Target, a bacterial HEPN domain-containing protein: MIKPDNLLSTAKEFSLDENEVILRESIKLSYYYVYHTVYLLLNEKNINCNDQKMGSHEQLIGRVKSINDKEGRKLGDILRRLRNRRVNACYSLDKNNFTKQLASQHILECEKYIERFSNLIK

Starting design, an 81-residue minibinder: SLQERKARRARRVYRTAARLYNKAAKEPPDEKEEKELDRYYNKLSDIAEDEPGLFTEEELQEAFALILATMDLLIEIAAAQ

Here is the predicted structure of the unmutated complex.
Amino acid sequence: MIKPDNLLSTAKEFSLDENEVILRESIKLSYYYVYHTVYLLLNEKNINCNDQKMGSHEQLIGRVKSINDKEGRKLGDILRRLRNRRVNACYSLDKNNFTKQLASQHILECEKYIERFSNLIK
Amino acid sequence: SLQERKARRARRVYRTAARLYNKAAKEPPDEKEEKELDRYYNKLSDIAEDEPGLFTEEELQEAFALILATMDLLIEIAAAQ
């Protein structure tokens, strides 16, 4: 059994690797750290669980956007950007910007996102 | 050229984002200023992700640093409300 923080710890280890495949995995793990942390926090606070069978990432973004007018919308838009980076890491094999710099930046952005989201949901 | 025009636009987005950040870091922004800070933070983030080649290596490092600093500032602004 693992927790979201275990995904982040491994993402940090992977971000030090020279191998682009590993750097892409770092970005994926960093995003899933955010995904699962947000999912668990939303559930803990009983914020409208979406039981639709549509794509889970789109459902999560929608749940975030529904919290408070402006801040929830802003955090939902950021979550979409973090998700898009993960999608590119998975599917955009020809992109040449999956560097140690990007992986490190992404980890820091994911950590700051959770700090901001945690403040919103309090 | 088209690439040169895009690169000049990218630098203008960076300079505007930096100016908005510097002002908001010195003096709490009003609602309009916060909206502009957020808007340019998102514009800069999109360029750095989608078209990083519009920046030199040094410019991209500066853009990434500004993005992180602006995220910290937006956290502080939200916490004060």
């Amino acid at each position: 059994m693992i927790k979201p923080d275990n995904l982040l710890s491994t993402a940090k280890e992977f971000s030090l690797d020279e191998n682009e495949v590993i750097l892409r995995e770092s970005i994926k793990l960093s995003y899933y750290y955010v995904y699962h942390t947000v999912y668990l926090l939303l559930n803990e606070k009983n914020i409208n669980c979406n039981d639709q069978k549509m794509g889970s990432h789109e459902q999560l973004i929608g749940r975030v956007k529904s919290i408070n007018d402006k801040e929830g919308r802003k955090l939902g838009d950021i979550l979409r950007r973090l998700r898009n980076r993960r999608v590119n890491a998975c599917y955009s094999l020809d992109k040449n910007n999956f560097t140690k710099q990007l992986a490190s930046q992404h980890i820091l952005e994911c950590e700051k996102y959770i700090e901001r989201f945690s403040n919103l949901i309090k | 050229s088209l690439q040169e025009r895009k690169a000049r636009r990218a630098r203008r987005v960076y300079r505007t984002a930096a100016r908005l950040y510097n002002k908001a870091a010195k003096e709490p922004p009003d609602e309009k200023e916060e909206k502009e800070l957020d808007r340019y933070y998102n514009k800069l983030s999109d360029i750095a992700e989608d078209e990083p080649g519009l920046f030199t290596e040094e410019e991209l490092q500066e853009a990434f640093a500004l993005i992180l600093a602006t995220m910290d500032l937006l956290i502080e602004i939200a916490a004060a409300q």

The site is a mostly helical face of the target, rich in lysine and arginine, running from Lys70 to Arg85 and from Gln101 to Arg116, with Lys95 and Asn97 in a loop between. The binder meets it with helices 2 and 3. Every structure here is modeled, and every verdict on binding is a prediction drawn from the modeled interface, not a measurement. Each design is compared with the baseline, the best design up to that point.

## Design 1: position 42

Q: Binder Asn42, in helix 2, hydrogen-bonds to target Arg81. What does N42L do?

A: It is predicted to stabilize the complex and becomes the baseline. Leu42 lies against target Ile78 and Arg81, probably because both isoleucine and the stem of arginine offer hydrocarbon surface. Binder Asp38 also gains a salt bridge to target Arg116.

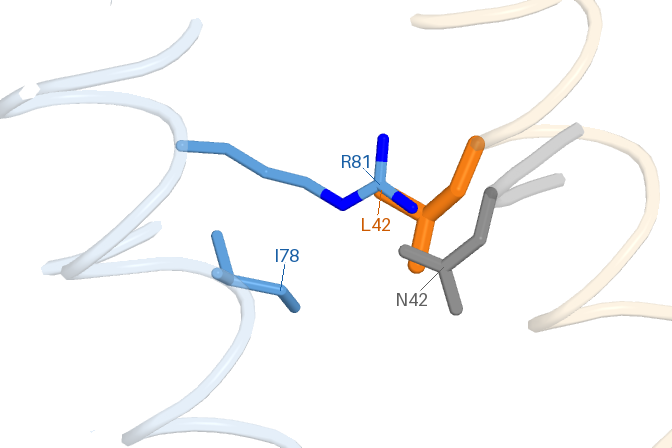
N42L beside target Ile78 and Arg81, with the old side chain gray, the new one orange and target residues blue. Here and below, any dashes link polar atoms that lie close in one sampled model; the description keeps to bonds found in a majority of the models.

## Design 2: position 68

Q: Binder Leu68, in helix 3, rests against target Gln105, Leu108 and Lys112. With that lysine nearby, how does L68D fare?

A: It is predicted to be severely damaging. Asp68 only grazes Leu108 and Lys112, and binder Phe64 loses its backbone hydrogen bond to target Gln105. A short, charged group seems a poor substitute for leucine's nonpolar bulk.

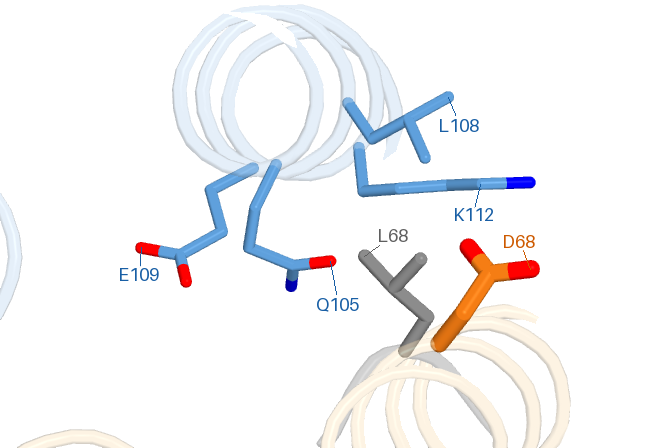
L68D with target Gln105, Leu108, Glu109 and Lys112.

## Design 3: positions 50 and 68

Q: D50T/L68A changes the same leucine, along with binder Asp50 in helix 2, which skims target Lys95 and Asn97. What follows?

A: Binding is predicted to diminish sharply. Thr50 brushes Asn97, while Ala68 hardly reaches Gln105 and Lys112. Lost leucine packing is the likelier cause, though neither mutation is tested alone.

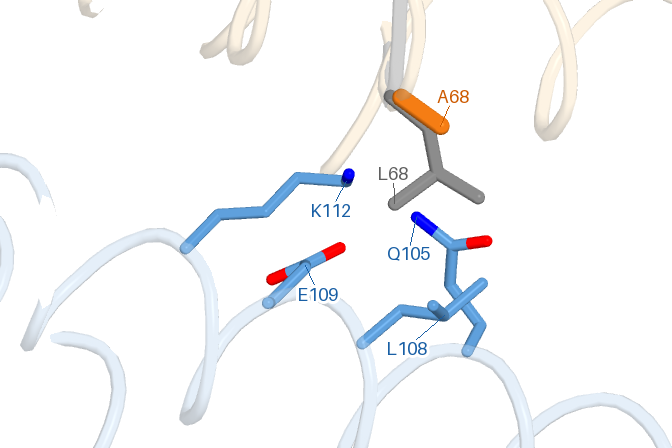
L68A with target Gln105, Leu108, Glu109 and Lys112.

## Design 4: position 49

Q: Binder Glu49, in helix 2, lies along target Arg85, forms a salt bridge with it and makes a backbone hydrogen bond to target Asn97. What about E49K?

A: This design is far less likely to bind, by the model, which finds no reliable placement for it. Presumably reversing the charge turns attraction to Arg85 into repulsion.

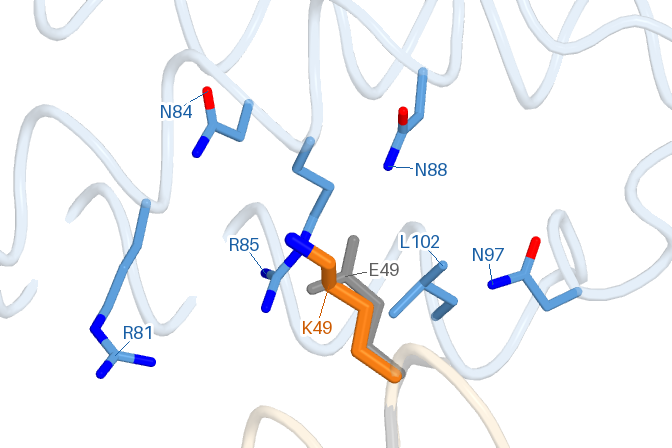
E49K, laid onto the earlier design's pose, near target Arg81, Arg85 and Asn97.

## Design 5: position 31

Q: Binder Glu31, in helix 2, forms a salt bridge with target Lys70. Does shortening it with E31D matter?

A: The mutation is predicted to be tolerated, without gain, so the baseline stays. Asp31 keeps the salt bridge, suggesting that either length of acid serves here.

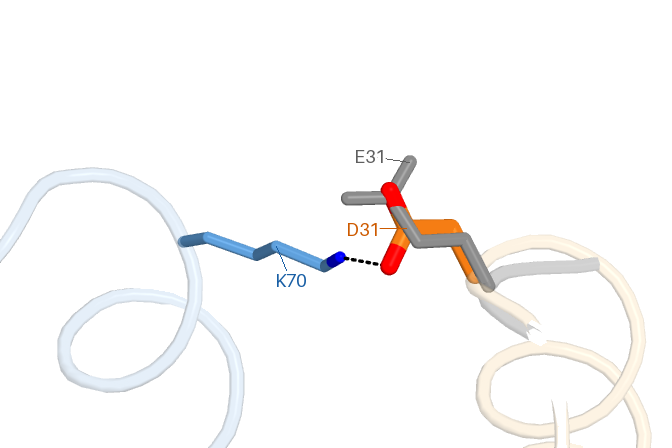
E31D with target Lys70.

## Design 6: position 71

Q: Binder Met71, in helix 3, sits against target Glu109 and Lys112. How does M71L compare?

A: It is computed to be unfavorable. Leu71 touches the same residues, so the contacts do not explain the loss. Perhaps flexible, unbranched methionine fits the space better.

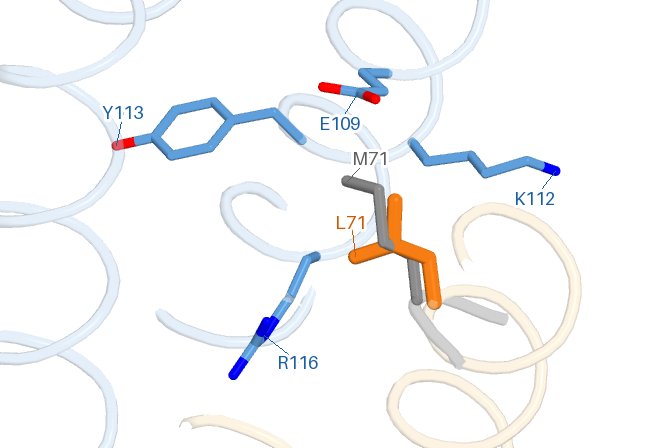
M71L with target Glu109, Lys112, Tyr113 and Arg116.

## Design 7: positions 42 and 68

Q: Binder Leu42 covers target Ile78 and Arg81, and Leu68 meets target Gln105, Leu108 and Lys112. What comes of L42N/L68A?

A: The pair is predicted to destabilize the complex greatly. The binder shifts, Asn42 regains its hydrogen bond to Arg81, and Ala68 retains only glancing contact. Both mutations remove nonpolar packing, and both probably contribute.

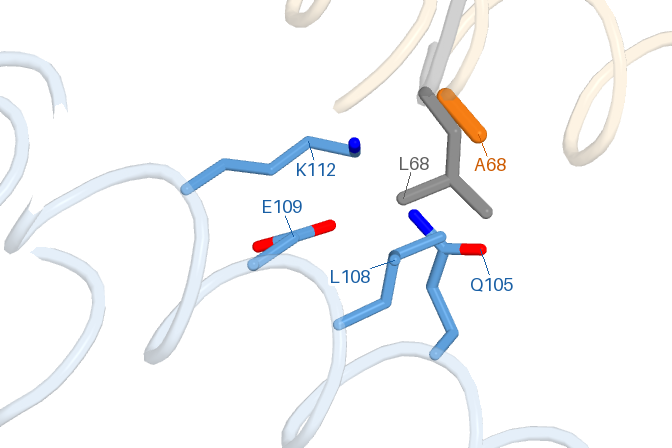
L68A with target Gln105, Leu108, Glu109 and Lys112.

## Design 8: position 18

Q: Binder Ala18, in helix 1, has no lasting contact with the target. What does A18S change?

A: Predicted binding is essentially unchanged, and the mutation is not kept. Ser18 also stays clear of the target, which likely explains the indifference.

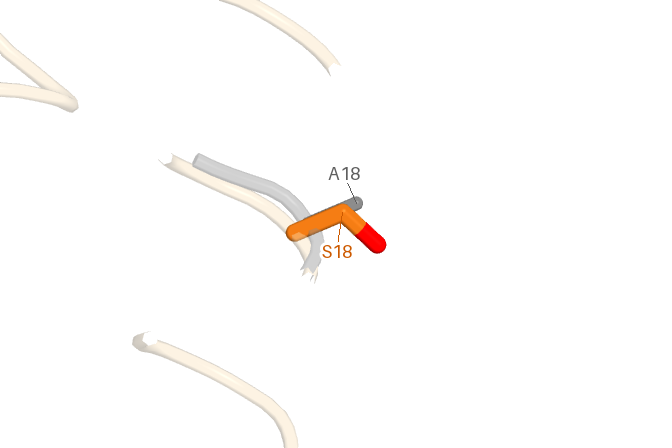
A18S, with no target residue close enough to draw.

## Design 9: positions 46 and 79

Q: Binder Asp46, in helix 2, forms a salt bridge with target Arg81, and Ala79, in helix 3, brushes target Asn119. How does D46F/A79D fare?

A: It is computed to be highly unfavorable. Phe46 leans on Arg81 without pairing its charge, and binder Leu42 loses its packing there. Asp79 hydrogen-bonds to Asn119 but sits near the like charge of target Glu115. Either mutation could be responsible.

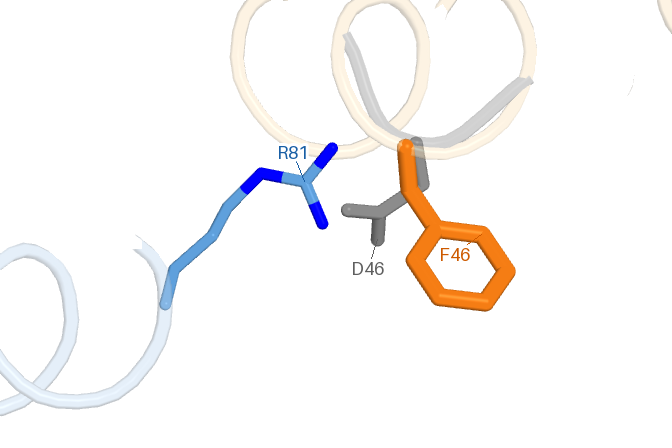
D46F with target Arg81.

## Design 10: position 50

Q: Binder Asp50 makes only light contact with target Lys95 and Asn97. What if D50N removes its charge?

A: The design is about as likely to bind, by the model, and the baseline stands. Asn50 keeps the same faint contacts, so the charge apparently adds little.

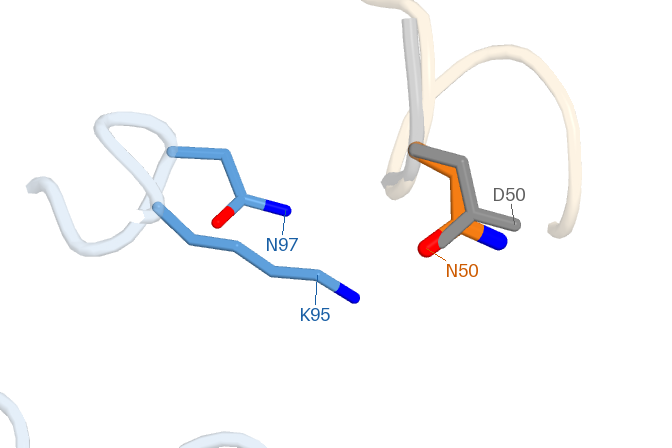
D50N with target Lys95 and Asn97.

## Design 11: positions 68 and 75

Q: Binder Leu68 and Ile75, both in helix 3, rest on target Lys112, and Ile75 also meets target Glu115 and Arg116. What does L68E/I75E do?

A: It is predicted to be deeply damaging, and no dependable binding arrangement emerges. Although the target face is basic, acids probably cannot replace this nonpolar packing. The separate effects are unknown.

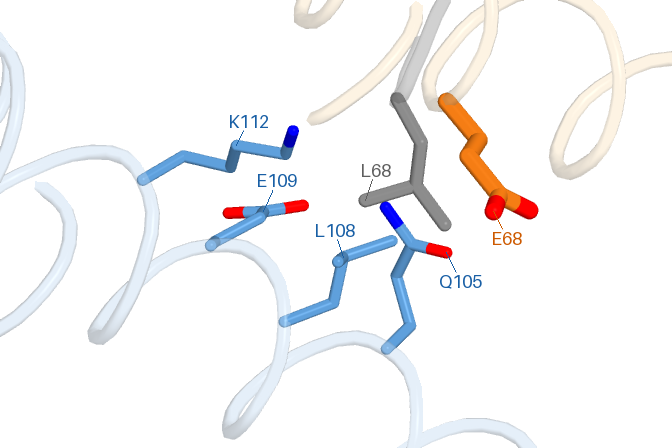
L68E with target Gln105, Leu108, Glu109 and Lys112.

## Design 12: positions 46 and 50

Q: Binder Asp46 pairs with target Arg81, while Asp50 skims target Lys95 and Asn97. What results from D46H/D50E?

A: The pair is predicted to be tolerated, with no advantage, and is not adopted. His46 scarcely contacts Arg81, but the longer Glu50 gains a salt bridge to Lys95 and a hydrogen bond to target Asn88. These may offset the lost pairing.

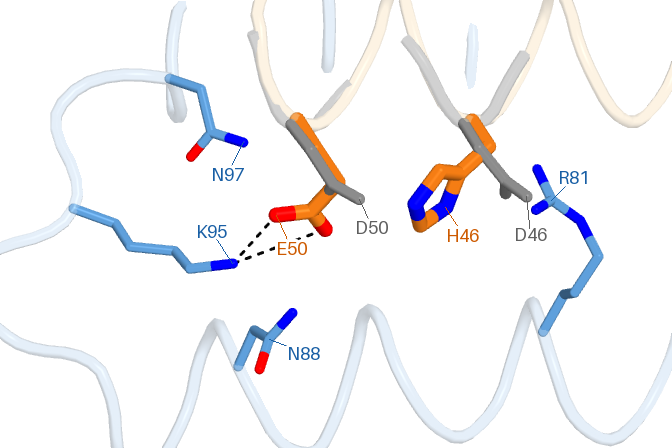
D46H/D50E with target Arg81, Asn88, Lys95 and Asn97.

## Design 13: positions 49 and 68

Q: E49D/L68V shortens binder Glu49, partner of target Arg85 and Asn97, and Leu68, neighbor of target Gln105, Leu108 and Lys112. Each keeps its chemical class, so what happens?

A: Binding is predicted to diminish steeply. Asp49 keeps the salt bridge and backbone hydrogen bond but no longer lies along Arg85, and Val68 loses Gln105. Reach seems to matter at one or both positions.

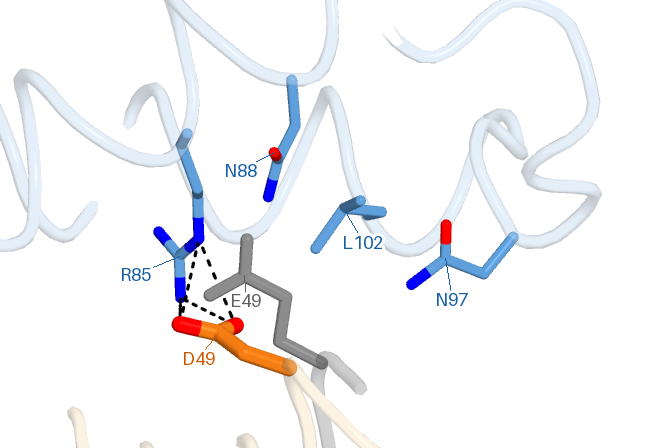
E49D with target Arg85, Asn88, Asn97 and Leu102.

## Design 14: position 67

Q: Binder Ile67, in helix 3, lightly touches target Gln105 and Glu109. What does I67V do?

A: It is computed to be neutral and is not carried forward. Val67 grazes the same residues, so the missing methyl group probably contributed little.

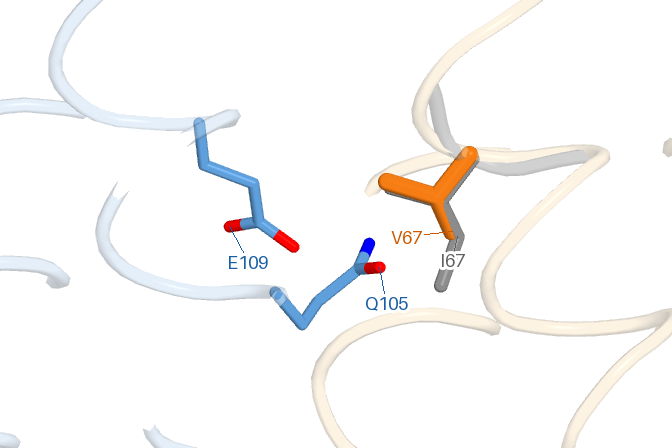
I67V with target Gln105 and Glu109.

## Design 15: positions 38 and 64

Q: Binder Asp38, in helix 2, contacts target Lys74 and pairs with Arg116. Phe64, in helix 3, lies against target Gln101 and Gln105. How does D38L/F64M fare?

A: It is much less likely to bind, by the model, which cannot dock it with confidence. Losing the acid, the aromatic ring or both could be the cause.

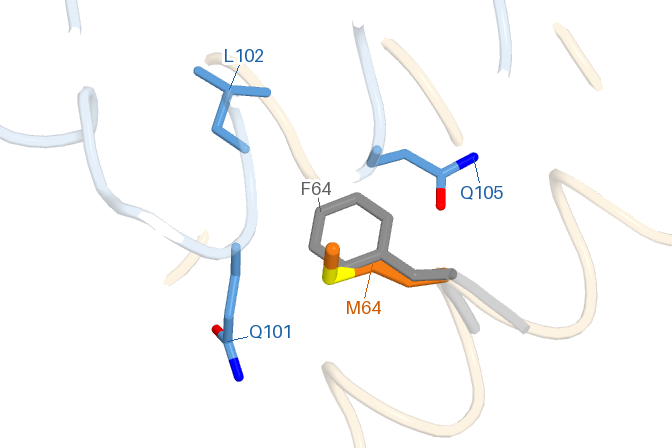
F64M with target Gln101, Leu102 and Gln105.

## Design 16: positions 41 and 42

Q: In helix 2, binder Tyr41 skims target Ile78 and Arg116, while Leu42 rests on Ile78 and Arg81. What about Y41E/L42F?

A: It is predicted to destabilize the complex substantially. Yet Glu41 gains a salt bridge to Arg81, and Phe42 adds target Asp77 to leucine's former neighbors. The contacts leave the loss unexplained: new interactions do not guarantee a better prediction.

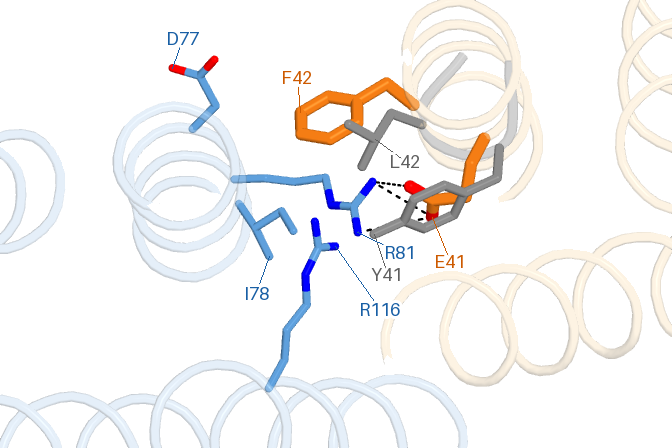
Y41E/L42F with target Asp77, Ile78, Arg81 and Arg116.

## Design 17: positions 64 and 75

Q: Binder Phe64 meets target Gln101 and Gln105, and Ile75 meets target Lys112, Glu115 and Arg116. What does F64Y/I75L bring?

A: It is predicted to boost binding and becomes the baseline. Tyr64 keeps phenylalanine's contacts and adds target Leu102. Binder Leu75 now nestles against target Lys74, Leu75, Ile78 and Arg116, and binder Met71 gains target Ile78 and Tyr113. Broader nonpolar packing may outweigh the salt bridges lost from binder Glu31 to target Lys70 and Asp38 to Arg116. Neither mutation can be credited alone.

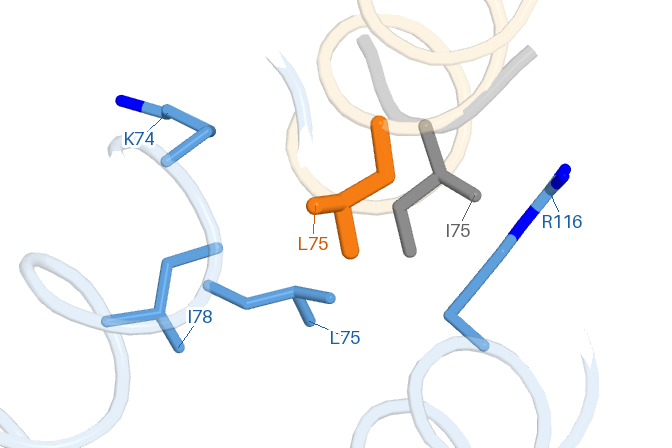
I75L, with the old binder laid onto the new pose, beside target Lys74, Leu75, Ile78 and Arg116.

## Design 18: position 46

Q: Binder Asp46 still forms its salt bridge with target Arg81. What does D46I do?

A: It is predicted to be strongly damaging. Ile46 touches Arg81, but binder Leu42 loses that contact, as it did alongside Phe46, and Met71 loses target Ile78 and Tyr113. Since histidine was tolerated together with D50E, the trouble may be a nonpolar group unsettling its neighbors as well as the missing charge.

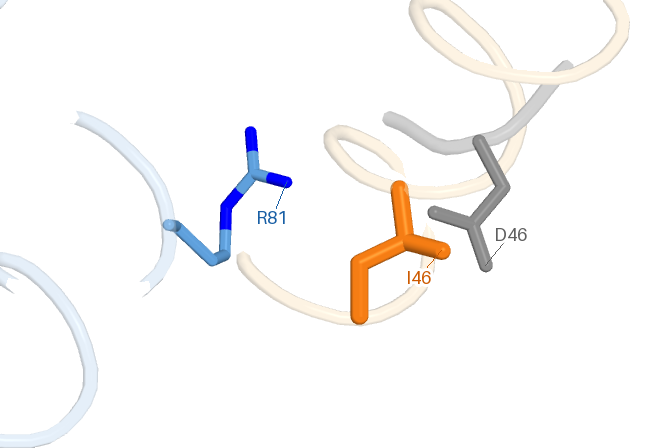
D46I with target Arg81.

## What the target wants

The best overall is design 17, carrying N42L/F64Y/I75L and predicted to bind far better than the start: SLQERKARRARRVYRTAARLYNKAAKEPPDEKEEKELDRYYLKLSDIAEDEPGLFTEEELQEAYALILATMDLLLEIAAAQ

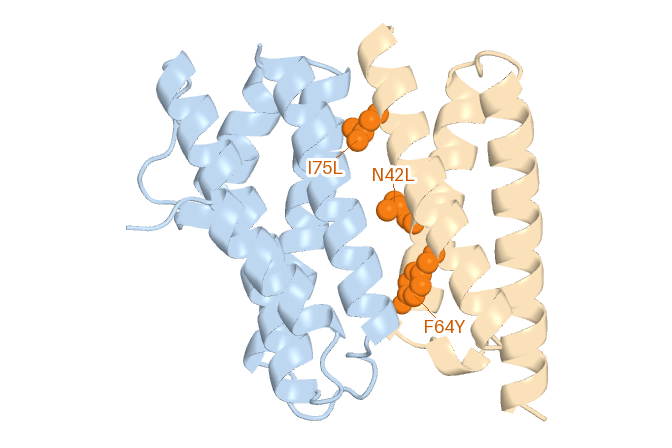
The final complex, target pale blue and binder pale orange, with side chains that differ from the start as orange spheres.

The predictions favor nonpolar packing along binder helix 3: leucine at 68 against target Leu108 and Lys112, methionine at 71 by target Ile78 and Tyr113, and tyrosine at 64 paired with leucine at 75. On helix 2, they favor leucine at 42 against target Arg81, aspartate at 46 pairing with that arginine, and glutamate at 49 reaching along target Arg85. Binder positions 18, 31, 50 and 67 accept the conservative changes tried.

The predictions argue against a smaller or charged residue at 68, a positive charge at 49, a nonpolar side chain at 46 and leucine at 71. On this basic surface, they favor acids where they meet the target's charged tips, and hydrocarbon where it can cover side-chain stems and nonpolar patches.